# Fitting a Minibinder to a Sigma-70 Region 4 Protein

How does a small helical protein cover a surface that mixes oily side chains with polar and charged ones? Burying hydrocarbon is favorable if the shapes match, but a polar group that loses its water needs a new partner. Our target, an RNA polymerase sigma-70 region 4 domain-containing protein from Enterococcus, poses this problem across its helices.

Target sequence: MPKNVSKINHTENITVRQIDRLTEAQNQLQAIREALDMLSTDHREILTRIYITQNDKTQQYIADEMAMALKTLQSHLRIALVEFAEAYHYENLFI

Starting binder, 64 residues: DEIERQKKKILEFVKNFQKFIKDAREVFESLDPEERKELSFDFDRLEASAKKVTDRILAALDDA

The predicted pose of the binder on its target:
């Protein structure tokens, strides 16, 4: 495989700088993604839907799609939020 | 072109993450004292860490 092809573009110094900046931003996001990955599948899905993929939908709509009562979704959401906070805290202790 | 698309996705994630942390704080504040005791971590520190990370992401993308 060619090594560092995307970083060795002699005619695109601005593009290399932008790629480096984008890479740093993605590295910072990785800690957040890893904290999400520590959650159970159900809790991770609830957070992902509510905040990332379906943040324009109501919780009632999401509960209906997940075949659960709104109160049940909200109970799981409360637990998932705290679990994420704990996971994120532990992964970012030294940052 | 591709770089700009990825920047927009990261910026949108940052906004959603900030709302995420705000909502987590509200849940934490609504816990019973016994539930809060079982969570032995400092939410103020967590929020400061989250702000630090999001500020770094925004600086990386804005400084271009």
């Amino acid at each position: 495989m060619p090594k560092n092809v995307s970083k060795i573009n002699h005619t695109e110094n601005i593009t290399v700088r932008q790629i480096d900046r984008l890479t740093e931003a993605q590295n910072q996001l990785q800690a957040i993604r890893e904290a999400l990955d520590m959650l159970s599948t159900d809790h991770r899905e609830i957070l992902t839907r509510i905040y990332i993929t379906q943040n324009d939908k109501t919780q009632q709509y999401i509960a209906d799609e997940m075949a659960m009562a709104l109160k049940t979704l909200q109970s799981h959401l409360r637990i998932a939020l705290v679990e994420f906070a704990e996971a994120y805290h532990y992964e970012n202790l030294f940052i | 072109d591709e770089i700009e698309r990825q920047k927009k996705k990261i910026l949108e994630f940052v906004k959603n993450f900030q709302k995420f942390i705000k909502d987590a704080r509200e849940v934490f504040e609504s816990l019973d004292p016994e539930e809060r005791k079982e969570l032995s971590f400092d939410f103020d520190r967590l929020e400061a860490s989250a702000k630090k990370v999001t500020d770094r992401i925004l600086a990386a993308l804005d400084d271009a």

All structures and binding outcomes here come from computational prediction, not measurement. Each trial makes replacements in the parent, the best design so far. Target residues are labelled as such, and all others belong to the binder.

## Trial 1: F20Y and V53F

Q: Do F20Y and V53F strengthen or weaken the predicted complex?

A: They weaken it. In the parent, F20 on helix 1 nestles among target L47, Y51, L81 and F84, while V53 on helix 3 meets target Q28. The variant cannot be placed reliably. An added hydroxyl may suit that oily patch poorly, or the new ring at 53 may be too bulky.

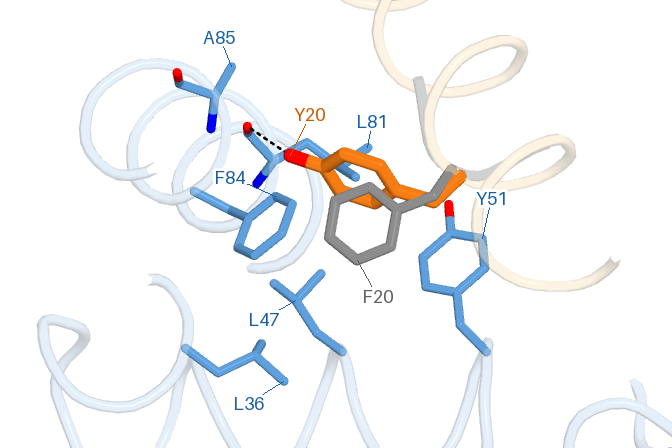
F20Y near target L47, Y51 and F84, with the old side chain gray, the new one orange and target residues blue. These views use one predicted model apiece and draw its polar contacts as dashes; only those that persist from model to model count as bonds in the text.

## Trial 2: N16L and D23M

Q: What is the expected affinity change for N16L with D23M?

A: A decrease. On helix 1, N16 hydrogen-bonds to target N55 and the backbone of target Y51, and D23 also bonds to that tyrosine. The new arrangement is uncertain, but nonpolar side chains would presumably forfeit these bonds.

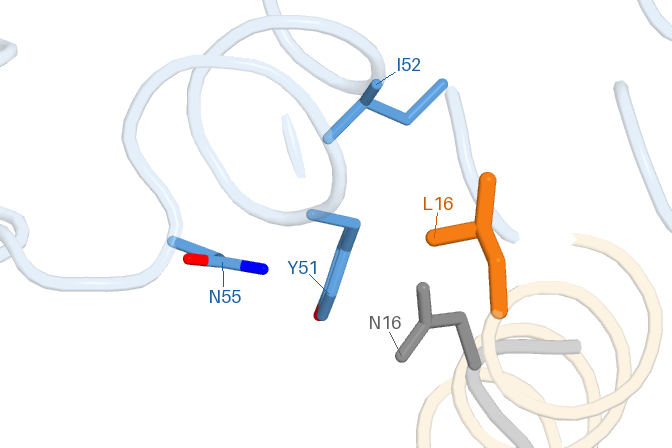
N16L beside target Y51, I52 and N55.

## Trial 3: I10N and A60E

Q: If we swap in I10N and A60E, does the modelled binder hold on any differently?

A: Yes, far less well. I10 on helix 1 rests against target A25 and L29, and A60 on helix 3 grazes target R21. No dependable pose emerges, so we can only suspect that an amide is costly to bury there.

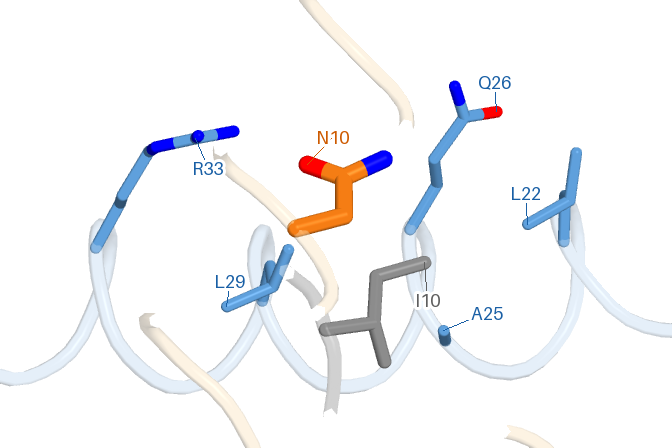
I10N near target L22, A25 and L29.

## Trial 4: F20M and V53A

Q: Assume F20M and V53A are introduced. Is binding predicted to drop?

A: No, it is predicted to rise sharply, and this variant becomes the parent. M20 keeps target L47, Y51 and F84 but releases target L81, which D23 now reaches. A53 leaves target Q28 and just brushes target Y88. K19 gains target Y51, while the binder's ends lose some contact. Flexible methionine may fit better than a rigid ring, though the smaller residue at 53 could matter as much.

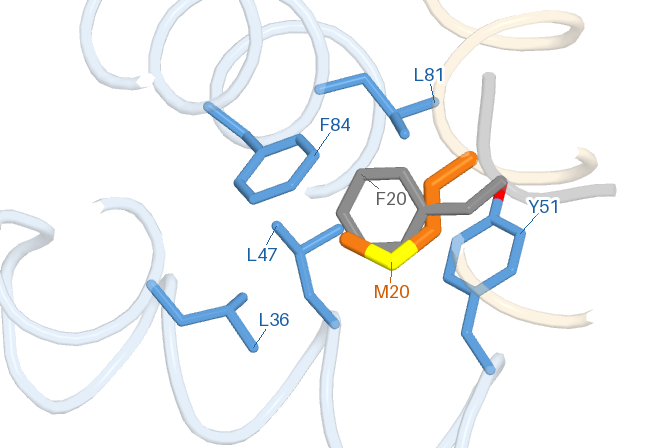
F20M among target L47, Y51, L81 and F84.

## Trial 5: D23V and I57M

Q: Are D23V and I57M predicted to make the binder stickier?

A: No, much less sticky. D23 hydrogen-bonds to target Y51, and I57 on helix 3 lies against target Q28 and L29. The variant's placement is unresolved, but valine's side chain cannot make that bond, which may explain part of the loss.

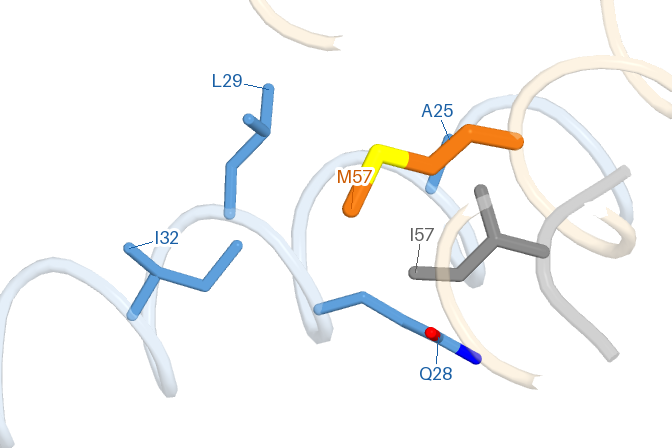
I57M near target A25, Q28, L29 and I32.

## Trial 6: F17L and K19M

Q: Do F17L and K19M strengthen or weaken the modelled complex?

A: They weaken it greatly. F17 on helix 1 touches target I32, F84 and Y88, and leucine no longer reaches the tyrosine. M19 meets target Y51 as lysine does, while R56 slips off target Q28. Lost aromatic packing is a plausible cause, though removing the lysine's charge may contribute.

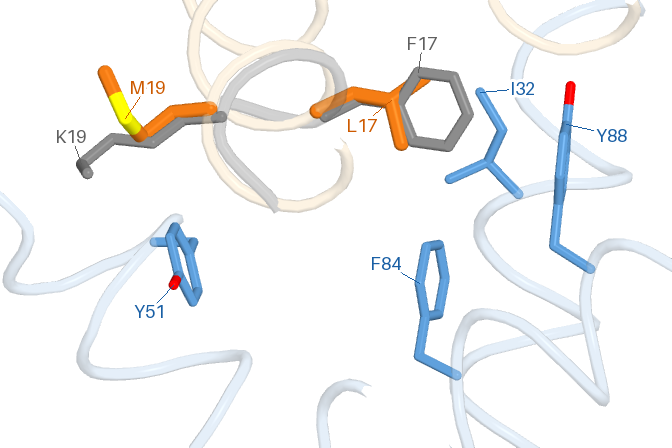
F17L and K19M with target I32, Y51, F84 and Y88.

## Trial 7: D23I and A50V

Q: What affinity change is expected from D23I with A50V?

A: A large decrease. I23 still lies against target Y51 and L81, but the hydrogen bond is gone. On helix 3, V50 makes fuller contact with target Y88 than alanine does. Extra packing apparently fails to repay the lost polar partner.

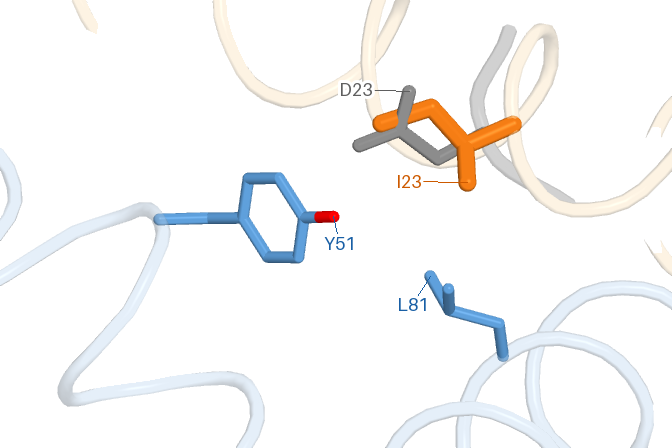
D23I beside target Y51 and L81.

## Trial 8: F41L and R56N

Q: With F41L and R56N swapped in, is the binder predicted to hold on differently?

A: Yes, it holds on better, and both replacements carry forward. In the loop, L41 covers target A85, E86 and H89, as phenylalanine does. On helix 3, N56 only skims target Q28, where arginine packs. A53 now reaches target Q28 and I57 reaches target A25, although I3 and I10 give up contacts. A shorter residue at 56 may let helix 3 settle closer, but neither replacement is tested alone.

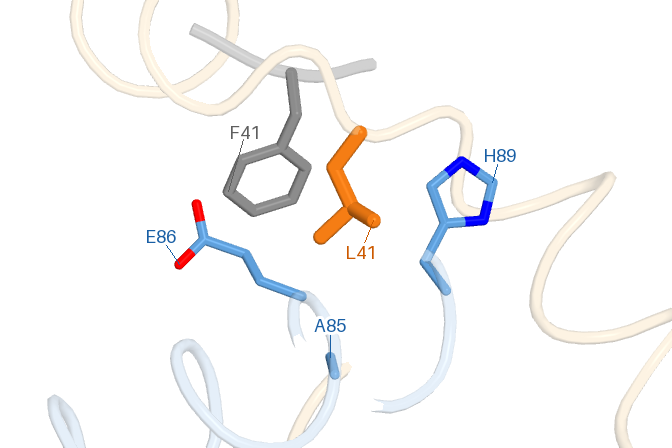
F41L against target A85, E86 and H89.

## Trial 9: N16I and A24L

Q: Suppose we introduce N16I and A24L. Is binding predicted to drop?

A: Yes, steeply. I16 touches target Y51 and I52 but loses the hydrogen bond to the target backbone. On helix 1, L24 extends beyond target L81 to target V82 and A85, while its neighbors I21, D23 and V27 lose contacts. The larger side chain may prop the helix away.

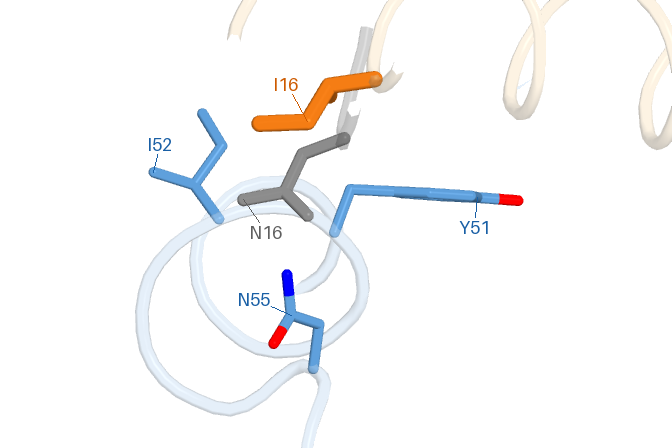
N16I beside target Y51, I52 and N55.

## Trial 10: A24V and S49T

Q: Do A24V and S49T make the modelled binder stickier?

A: No, less sticky. V24 keeps target L81, and T49 on helix 3 keeps target N92. However, M20 trades target L47 for target L81, I21 leaves target F84, and V27 leaves target V82. This again suggests little spare room at 24.

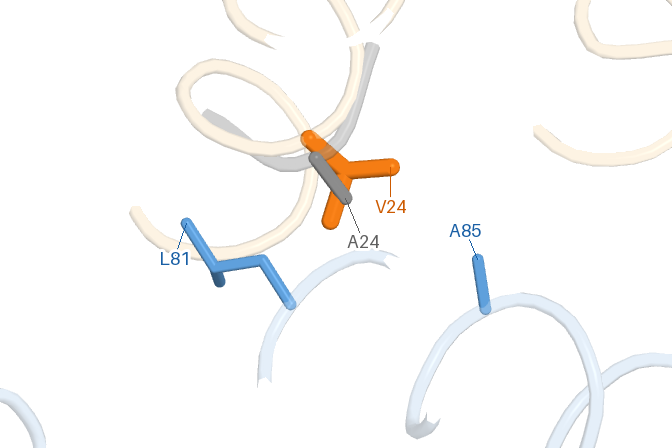
A24V near target L81 and A85.

## Trial 11: M20F and V27I

Q: Are M20F and V27I expected to strengthen or weaken the complex?

A: To weaken it greatly. M20 sits among target L47, Y51 and F84, and V27 on helix 1 meets target R78 and V82. The variant has no trustworthy pose. The result agrees with a preference for methionine at 20, though crowding at 27 is also possible.

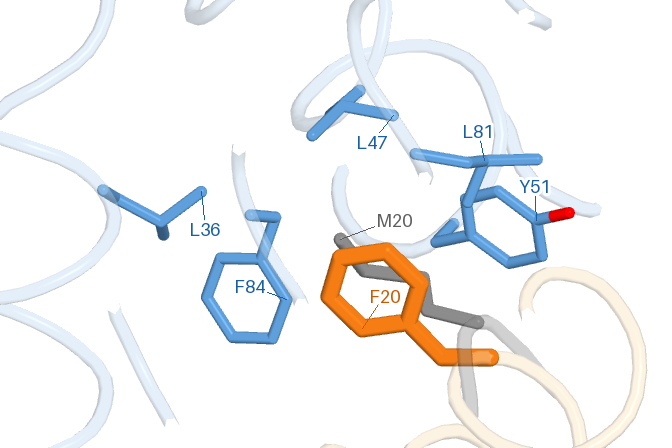
M20F among target L47, Y51, L81 and F84.

## Trial 12: S30N and L39Y

Q: What is the expected affinity change for S30N with L39Y?

A: A decrease. S30 on helix 1 hydrogen-bonds to target R78, whereas N30 finds no lasting partner. Y39 on helix 2 keeps leucine's contacts with target V82 and E86. The missing bond may be the cost, even though S49 gains one to target N92.

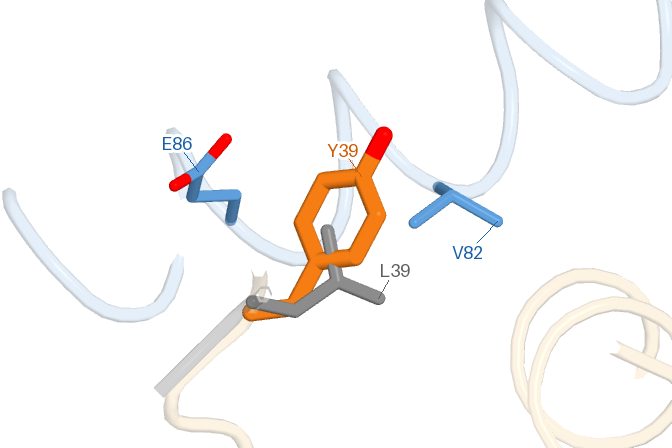
L39Y beside target V82 and E86.

## Trial 13: D23E and F43R

Q: If we swap in D23E and F43R, does the predicted hold change?

A: Yes, it loosens greatly. E23 preserves the hydrogen bond to target Y51 but loses target L81. On helix 3, R43 gives up phenylalanine's contact with target A85, and A53 and I57 also shed contacts, despite gains elsewhere. Either replacement could be responsible.

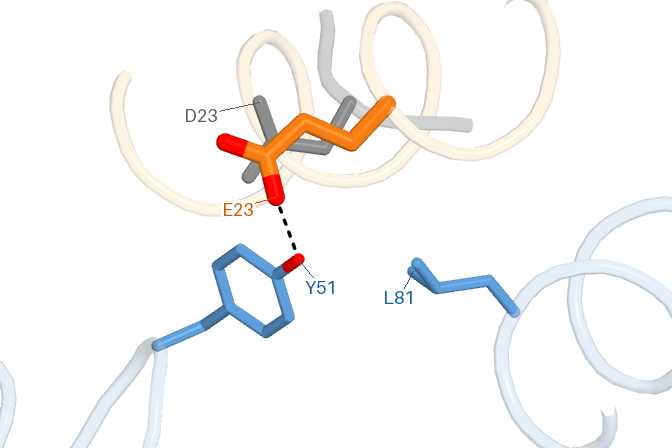
D23E beside target Y51 and L81.

## Trial 14: F17I and M20Q

Q: Assume F17I and M20Q are introduced. Is binding predicted to fall?

A: Yes, a long way. F17 and M20 share target F84 within a hydrophobic stretch. The variant's contacts are uncertain, but removing a ring and adding a polar amide probably both suit that surface poorly.

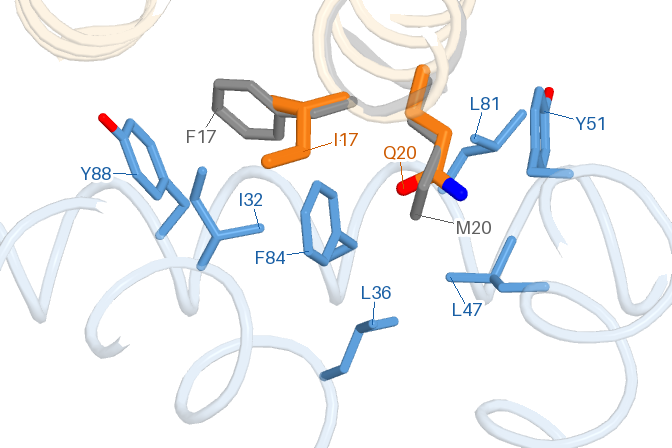
M20Q and F17I laid onto the parent's pose, near target I32, L47, Y51, F84 and Y88.

## Trial 15: L11R and F28Y

Q: Are L11R and F28Y expected to make the binder stickier?

A: Yes, stickier, and this variant becomes the parent. Neither helix 1 position touches the target consistently, before or after. F13 gains contact with target I52, but the contacts do not explain how these replacements help.

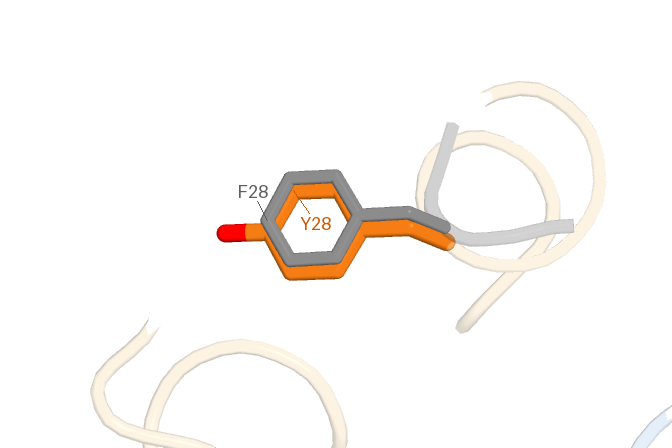
F28Y, with no target residue close enough to draw.

## Trial 16: V27S and Y28A

Q: Do V27S and Y28A strengthen or weaken the computed complex?

A: They weaken it greatly, leaving no reliable pose. Serine may be too small and polar to replace valine against target R78 and V82. Y28 has no stable target contact, so losing its ring might instead disturb the binder's own fold.

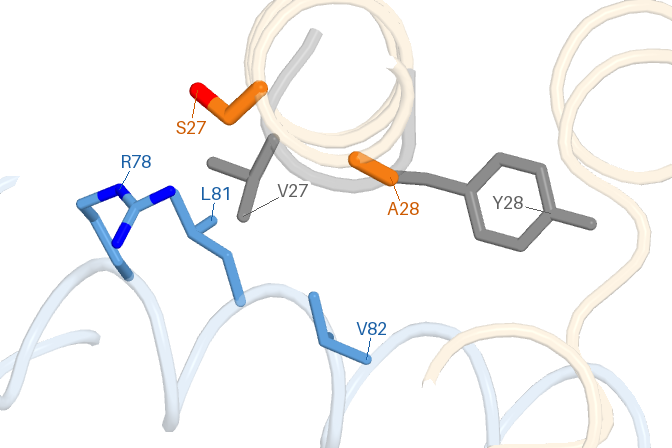
V27S and Y28A laid onto the parent's pose, near target R78, L81 and V82.

## Trial 17: I10T and S49A

Q: What affinity change is expected from I10T with S49A?

A: None to speak of, so the parent stays. T10 keeps the contact with target L29, perhaps because threonine branches like isoleucine. A49 rests on target N92, whereas serine only grazes target Y88.

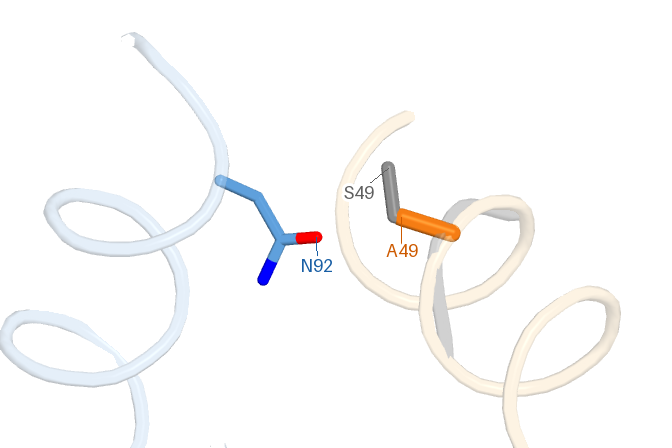
S49A beside target N92.

## What this target wants

The best design comes from trial 15 and carries L11R, F20M, F28Y, F41L, V53A and R56N. It is predicted to bind far better than the start, with a confidently modelled interface.

Final sequence: DEIERQKKKIREFVKNFQKMIKDAREVYESLDPEERKELSLDFDRLEASAKKATDNILAALDDA

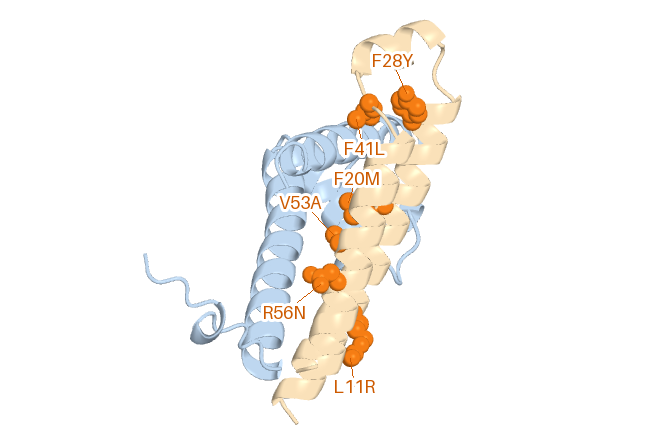
The final complex, with the target pale blue, the binder pale orange and side chains that differ from the start as orange spheres.

Because the replacements come in pairs, preferences at single positions remain inferences. The predictions favor a hydrophobic face on helix 1: F13 against target L29, I32 and I52, an aromatic ring at 17 reaching target Y88, and flexible methionine at 20 among target L47, Y51 and F84. Small A24 and medium-sized V27 continue that face. Beside it, they favor short polar side chains that form hydrogen bonds: N16 and D23 to target Y51, and S30 to target R78.

Elsewhere, the favored design covers the target helix running through V82, A85 and H89 with nonpolar binder residues L39, L41, F43 and L46. Compact A53 and N56 join I57 around target Q28, and D63 forms a salt bridge with target R21.

The predictions disfavor nonpolar replacements at 16 and 23, extra bulk at 24, and a ring or amide at 20. On this surface, a larger side chain can gain contacts of its own while its neighbors lose theirs, so judge each replacement by the fit of the whole interface.